How do you hold on to a small hydrophobic patch that is ringed with lysines and arginines? A binder has to cover the nonpolar surface while accommodating the charged and polar groups around it. That is the problem posed by this site on large ribosomal subunit protein uL24.

Here is the target: MQKIRKGDNVVVLTGKDKGRTGEVIQVMPKEDRAVVRGVNMVKRHQRQTQAQEAGIINKEASLHISNIAIVDKDGKPTRVGFSVVDGKKVRVAKRSGEVIDG

And here is our starting design, a helical minibinder of 70 residues: GNEELLAGDPEVMEILMDNFRNRVEEAEEAEEEGEERGFTRAEFRDFRDSLFEVNPEKARAFLRRYPRYQ

Computed backbone of the complex, before any changes:
Amino acid sequence: MQKIRKGDNVVVLTGKDKGRTGEVIQVMPKEDRAVVRGVNMVKRHQRQTQAQEAGIINKEASLHISNIAIVDKDGKPTRVGFSVVDGKKVRVAKRSGEVIDG
Amino acid sequence: GNEELLAGDPEVMEILMDNFRNRVEEAEEAEEEGEERGFTRAEFRDFRDSLFEVNPEKARAFLRRYPRYQ
């Protein structure tokens, strides 16, 4: 069961975007990478062509999942565990014991 | 802002150490199954740098447990 899923709120733990939070918009399980909205932004200069206007395109680049963490209800990073509630396996924040999937 | 909330939070270091342990276990399981999905030098360096950024003393002590990947 994946600990980080599309739609999760996460915080960046290290690097240039340390402390930034955002929603996971894509998970790349084979590469252990994820794309987080508004995090790890890169610029791409696009020269004018007959088909496209010149301009700067900003987009999120992927980052390794080991450098992000799920945030709990208080916005703090937490490890993720699993528990069974009413016969259903759910993610829980190990920091507080509270259910993440809420 | 949020960078200040991360500073001094012991859970951050625990998360990073747990991530490293899990990656090592994955690499050792792959090796046992004959798969070539070893822990690359670049991956190790990224984990090491992240650990040292958060807590150099714990990082040094923790990584001594894994001499194979250094």

Every structure we discuss is computed, and every verdict on binding comes from a prediction about the interface, with nothing measured. Each mutant is made from the best design so far, which we call the parent.

## Mutant 1: F47Y

We begin in the binder's third helix with F47Y, where the phenylalanine rests against target Ser66. Predicted binding is about the same, so the parent stands. Tyrosine keeps that contact and also reaches target His64, which suggests that either aromatic ring can do this job.

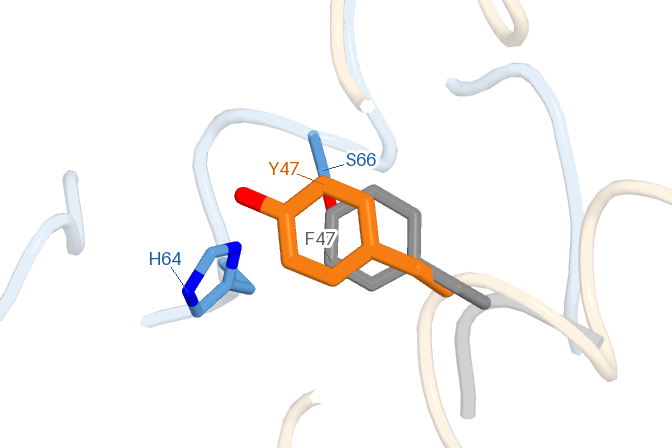
F47Y beside target His64 and Ser66, with the old side chain in gray, the new one in orange and target residues in blue. In every panel, a dashed line is a polar contact in that particular model; the text counts only contacts that most of the models share.

## Mutant 2: I15D and N22D

Next come two swaps in the second helix, I15D and N22D. Binder Ile15 sits among target Leu13, Ala69, Pro77, Thr78 and Arg79, while Asn22 only grazes target Lys3. Predicted binding is far weaker, and we discard both. No reliable pose emerges. Burying a carboxylate at position 15 is the likely cost, though the pair does not separate the two swaps.

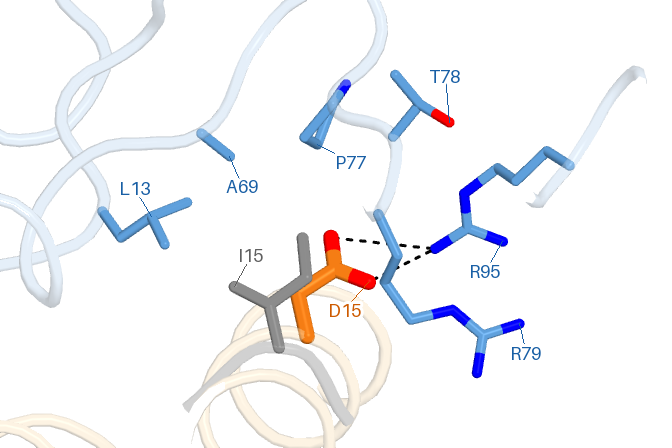
I15D among target Leu13, Ala69, Pro77, Thr78 and Arg79.

## Mutant 3: L6I

In the first helix, L6I changes a leucine that lies across target Val11, Leu13, Lys18, Gly19 and Pro77. The mutant is predicted to bind about as tightly, and leucine stays. Isoleucine touches the same residues, so this surface seems indifferent to where the side chain branches.

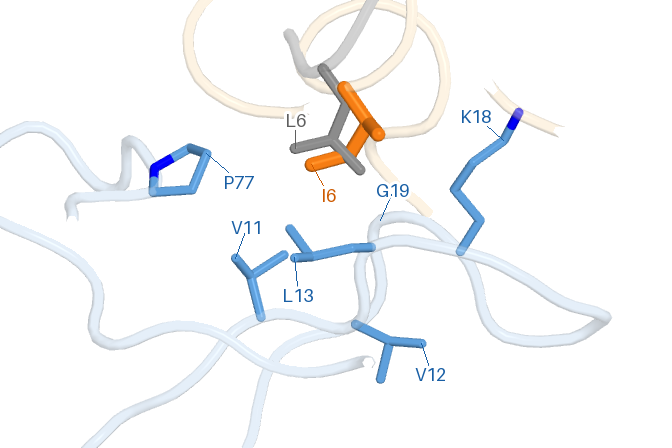
L6I against target Val11, Leu13, Lys18, Gly19 and Pro77.

## Mutant 4: I15E and L16E

Now take I15E with L16E. Binder Ile15 covers the patch around target Ala69 and Pro77, and its neighbor Leu16 meets target Leu13 and Thr14. The pair is predicted to destabilize the complex severely and is dropped. The binder cannot be placed with confidence, probably because two adjacent acids would have to shed water against a largely nonpolar surface.

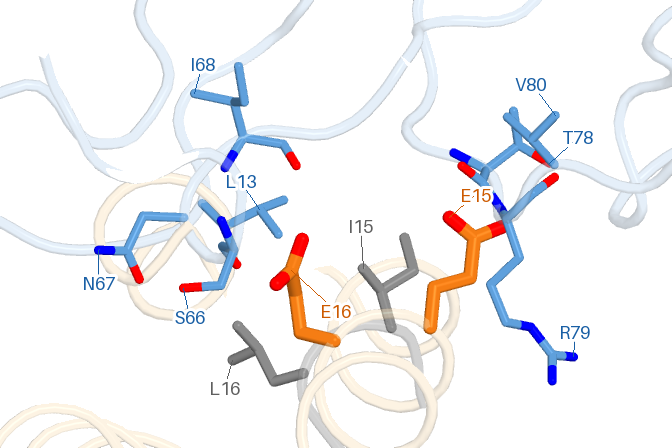
I15E and L16E overlaid on the parent's pose, near target Leu13, Ser66, Thr78 and Arg79.

## Mutant 5: D18E

D18E lengthens a second-helix acid that leans on target Arg79. Predicted binding hardly moves, so we keep aspartate. Glutamate preserves the contact and adds a salt bridge to target Lys94, but an ion pair competing with water may be worth little.

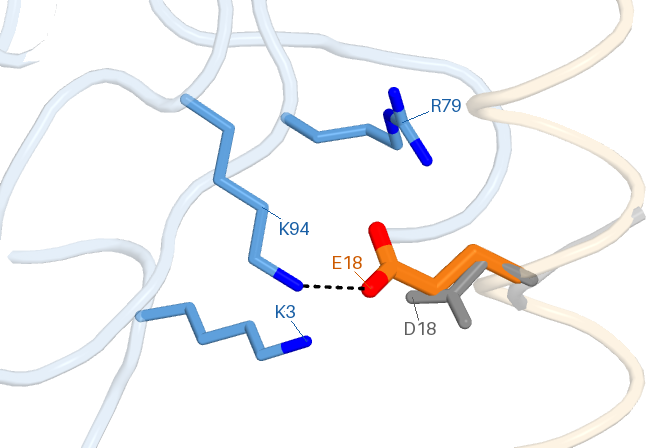
D18E with target Lys3, Arg79 and Lys94.

## Mutant 6: R37S

In a binder loop, R37S replaces an arginine that forms a salt bridge with target Asp32. The swap is predicted to leave binding much as it was, and the parent remains. Serine finds no lasting partner, so that bridge appears dispensable.

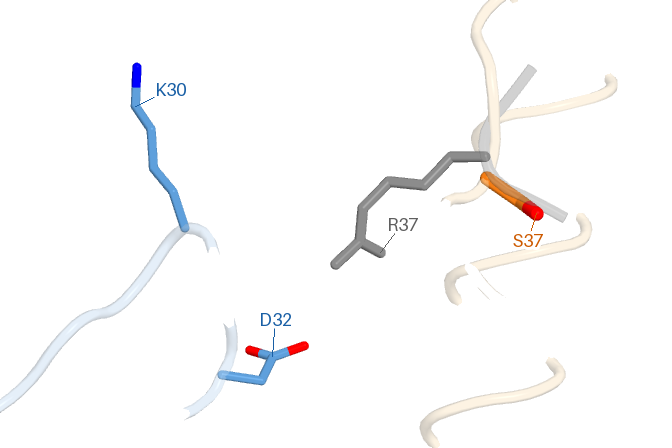
R37S near target Lys30 and Asp32.

## Mutant 7: E3A

E3A trims a first-helix glutamate lying against target Lys18. Predicted binding is essentially unchanged, and we keep the parent. Alanine just brushes target Lys18 and Gly19. Binder Glu53 loses its salt bridge to target Lys18 while binder Asp18 gains one to target Lys3, changes that may offset each other.

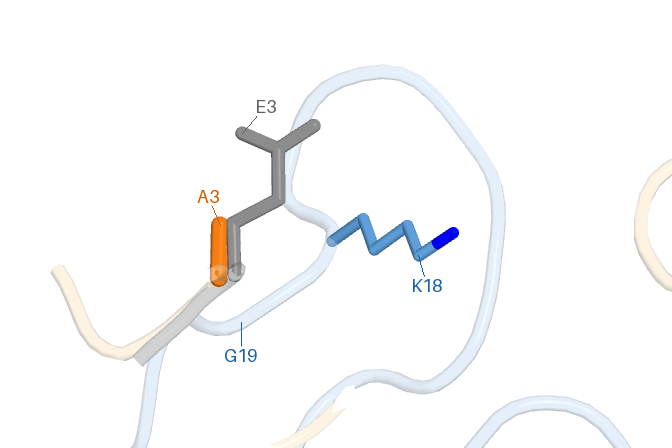
E3A beside target Lys18 and Gly19.

## Mutant 8: N2P and G38T

Here N2P comes with G38T. Binder Asn2, at the start of the first helix, touches target Gly19 and hydrogen-bonds to its backbone, while loop residue Gly38 has no regular partner. This mutant is predicted to bind more tightly and becomes the parent. Proline still rests on target Gly19, without the hydrogen bond, and threonine makes no lasting contact. Proline often suits a helix's first turn, which could help, but the contacts do not explain the gain and neither swap is tested alone.

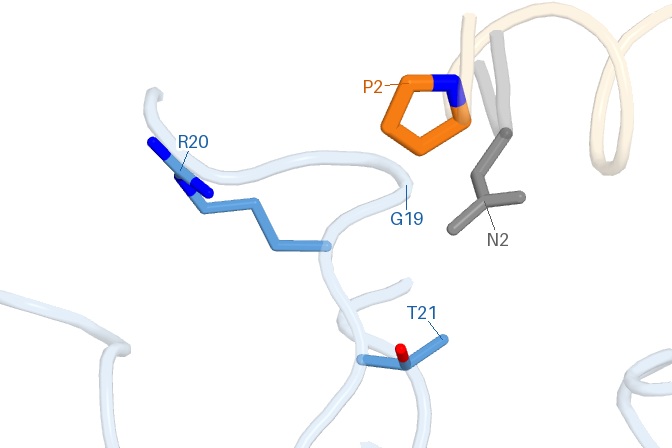
N2P beside target Gly19, Arg20 and Thr21.

## Mutant 9: I15L

I15L moves a branch on the side chain that meets target Leu13, Ala69, Pro77, Thr78 and Arg79. Predicted binding is stronger, and we carry leucine forward. It touches the same residues, but its surroundings adjust: binder Asp18 engages target Lys3 and the backbone of Val80, while salt bridges to target Arg79 and Arg95 are lost. The benefit may come from how this particular parent settles around the leucine.

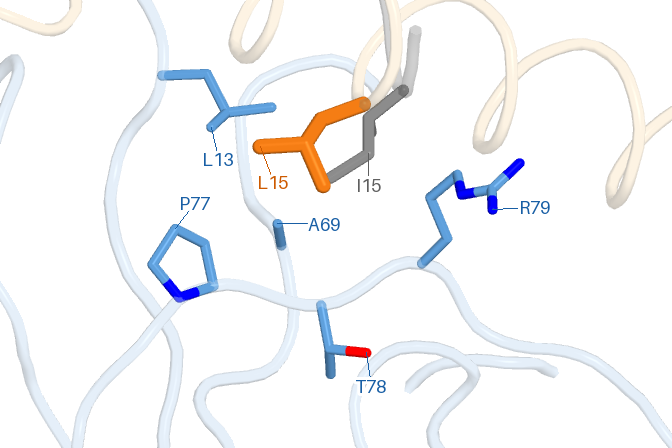
I15L among target Leu13, Ala69, Pro77, Thr78 and Arg79.

## Mutant 10: E11R and F47N

Consider E11R together with F47N. Binder Glu11, in the second helix, forms a salt bridge with target Arg95, and binder Phe47 now contacts target Asp32, His64, Ile65 and Ser66. The combination is predicted to weaken binding greatly, so we set it aside. In a shifted pose, the new arginine puts positive charge beside target Arg95, and the asparagine touches target Thr14 and hydrogen-bonds to Asn67. Repulsion and loss of the ring could both contribute.

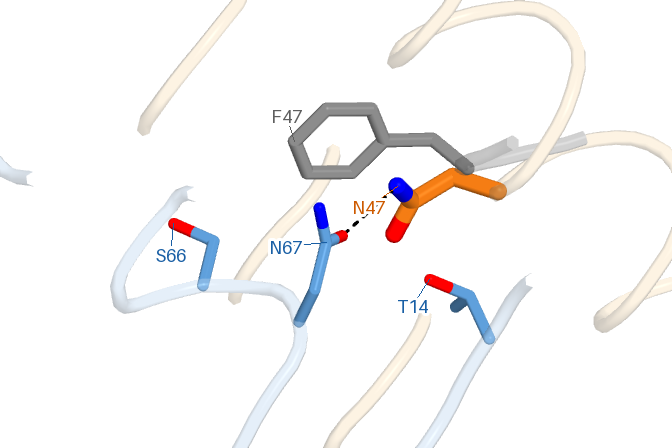
F47N near target Thr14, Ser66 and Asn67, with the parent overlaid on the mutant's pose.

## Mutant 11: F47E

F47E changes only that phenylalanine, which lies against target Asp32 and the stretch from His64 to Ser66. The mutant is predicted to bind more weakly, and phenylalanine stays. The binder shifts, leaving glutamate against target Thr14. Since tyrosine is tolerated in an earlier parent, the likely preference is for a broad aromatic surface.

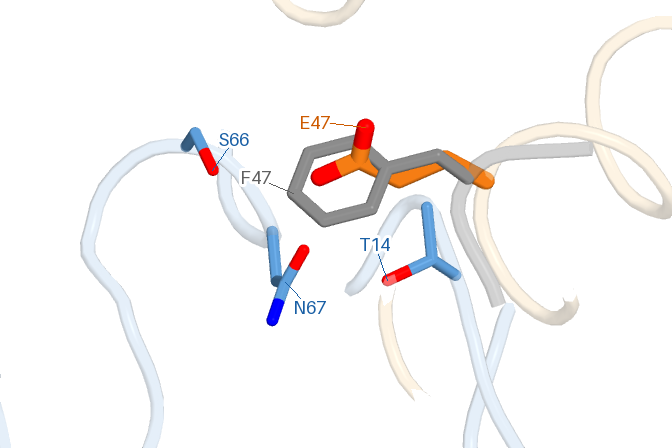
F47E near target Thr14, Ser66 and Asn67, with the parent overlaid on the mutant's pose.

## Mutant 12: L16H

Back in the second helix, L16H replaces the leucine touching target Leu13 and Thr14. This swap is predicted to destabilize the complex and is not kept. Histidine still reaches target Leu13, but the pose changes and binder Leu15 loses touch with that residue. A polar ring is probably a poorer partner for this hydrophobic spot.

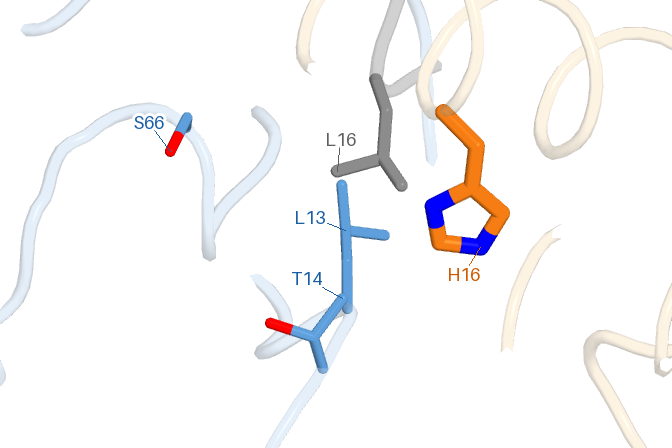
L16H with target Leu13, Thr14 and Ser66.

## Mutant 13: E26L and E43R

E26L and E43R replace two binder acids: Glu26 in the second helix contacts target Met1, and Glu43 in the third skims target Asp32. Predicted binding stays about level, so neither goes forward. Leucine keeps the Met1 contact, while arginine forms a salt bridge with target Asp32 and hydrogen-bonds to the backbone of Pro29 and Lys30. These polar contacts may only repay the cost of displacing water.

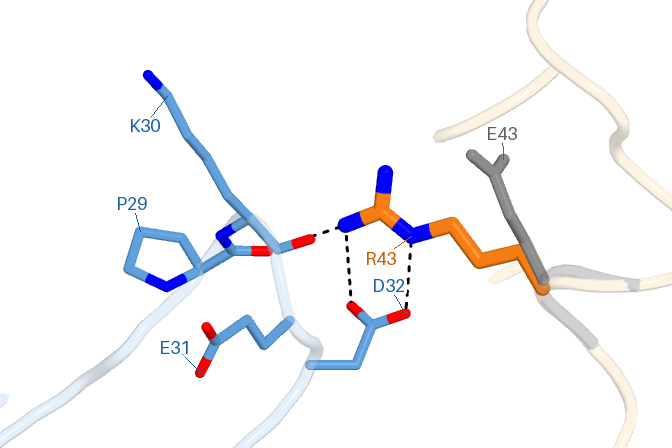
E43R beside target Pro29, Lys30, Glu31 and Asp32.

## Mutant 14: E26H

E26H puts histidine in place of that same glutamate against target Met1. It is predicted to strengthen binding, giving us a new parent. Yet histidine has no persistent contact with the target. The binder repositions, restoring the salt bridge from its Asp9 to target Arg95 and the hydrogen bond from its Glu11 to the backbone of target Arg79, while losing some packing on target Leu13 and Thr14. The effect looks indirect, and charge removal may not be the whole story, since the previous mutant also removes this acid.

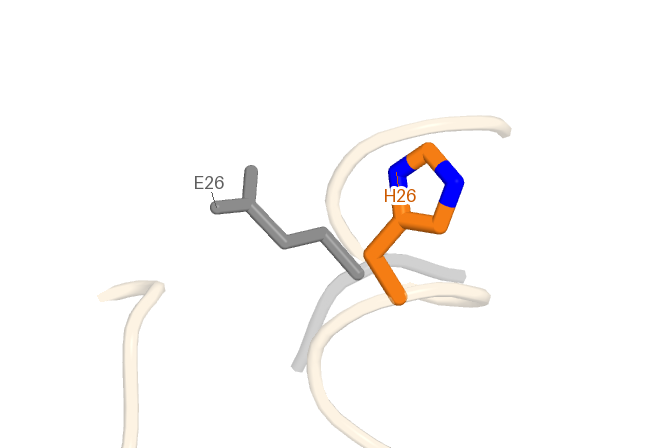
E26H with the parent overlaid on the mutant's pose, and no target residue close enough to draw.

## Mutant 15: L6F and E29R

Now L6F arrives with E29R. In this parent, binder Leu6 only grazes target Leu13, and binder Glu29 has no stable partner across the interface. The pair is predicted to stabilize the complex, and both swaps go forward. Phenylalanine settles against target Leu13 and Pro77, while arginine remains unengaged. The larger ring plausibly fills a gap, although we cannot exclude a contribution from E29R.

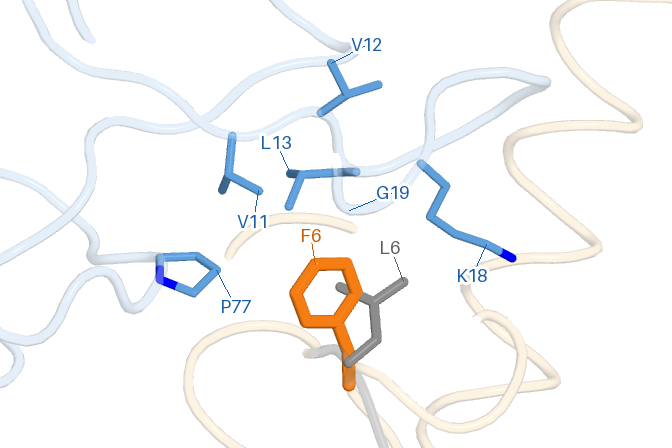
L6F among target Val11, Leu13, Lys18, Gly19 and Pro77.

## Mutant 16: N22Y

N22Y enlarges a second-helix residue that now rests on target Met1. There is little difference in predicted binding, so asparagine stays. Tyrosine keeps that contact and also touches and hydrogen-bonds to target Asp32. Once again, reaching toward that acid seems to buy little.

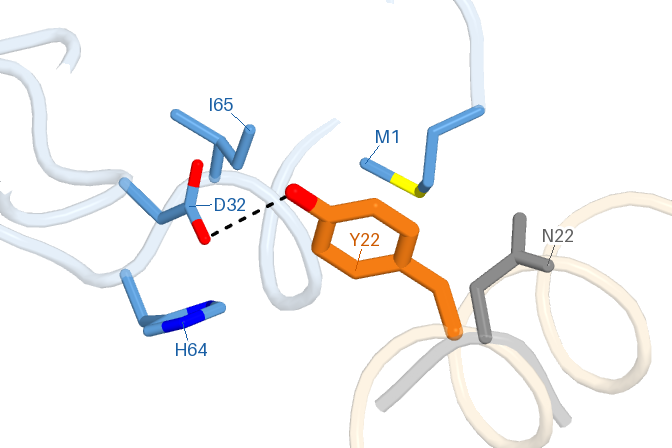
N22Y with target Met1, Asp32, His64 and Ile65.

## Mutant 17: R23Y

Next door, R23Y replaces an arginine that sits near the positive charge of target Arg33, lies against His64 and hydrogen-bonds to both His64 and Ser66. Predicted binding is weaker, and we retain arginine. Tyrosine makes only glancing contact with target His64 and Ser66. Arginine's interactions apparently outweigh any repulsion from the nearby charge.

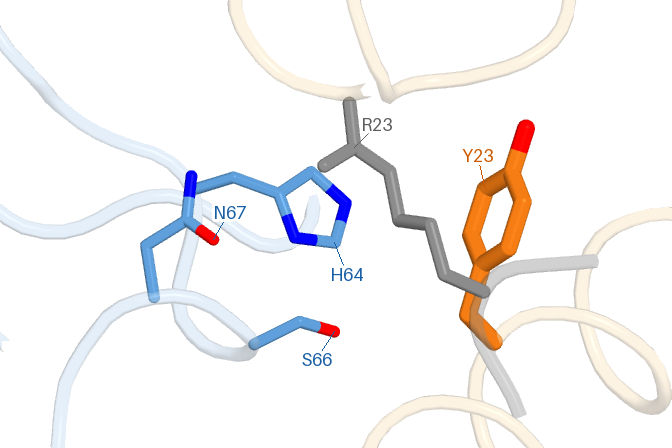
R23Y beside target His64, Ser66 and Asn67.

## Mutant 18: L15I

L15I reverses an earlier swap, at a leucine now touching target Ala69, Pro77, Thr78 and Arg79. The mutant is predicted to bind about as well as the parent, which we keep. Isoleucine meets the same residues, so leucine's earlier advantage probably depends on the surrounding sequence and pose.

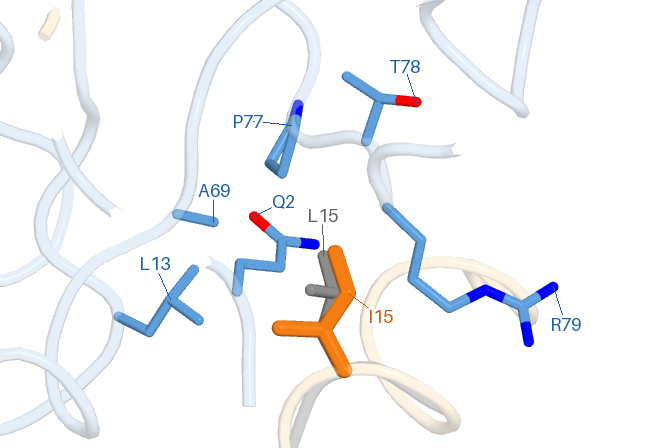
L15I among target Leu13, Ala69, Pro77, Thr78 and Arg79.

## What this target wants

The best design is mutant 15, which carries N2P, L6F, I15L, E26H, E29R and G38T. It is predicted to bind far more tightly than the starting design, and its interface is modelled with confidence.

Here is its sequence: GPEELFAGDPEVMELLMDNFRNRVEHAERAEEEGEERTFTRAEFRDFRDSLFEVNPEKARAFLRRYPRYQ

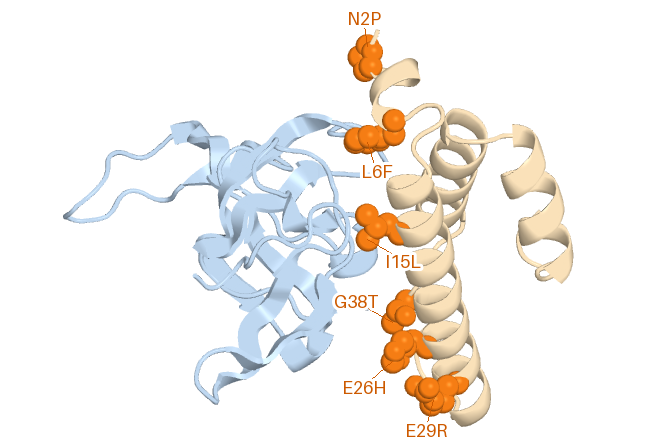
The final complex, with the target in pale blue, the binder in pale orange and side chains that differ from the start as orange spheres.

The predictions favor a hydrophobic center on the binder: leucine or isoleucine at position 15 against target Ala69 and Pro77, and leucine at 16 against target Leu13. Phenylalanine at 6, tested only alongside E29R, extends that cover. Binder position 47 prefers an aromatic ring near target Ser66.

Around this center, they favor arginine at binder position 23, hydrogen-bonding to target His64 and Ser66. The best design also pairs its Asp9, Glu11 and Glu53 with target Arg95, Arg79 and Lys18, respectively, though no mutant isolates their worth. Histidine at 26 and the N2P and G38T pair are favored for reasons the contacts leave unclear.

Extra polar contacts to target Asp32 or Lys94 bring no clear predicted gain. What the predictions advise against is putting acids or other strongly polar side chains at binder positions 15, 16 and 47 and, more tentatively, placing a positive charge at 11 beside target Arg95.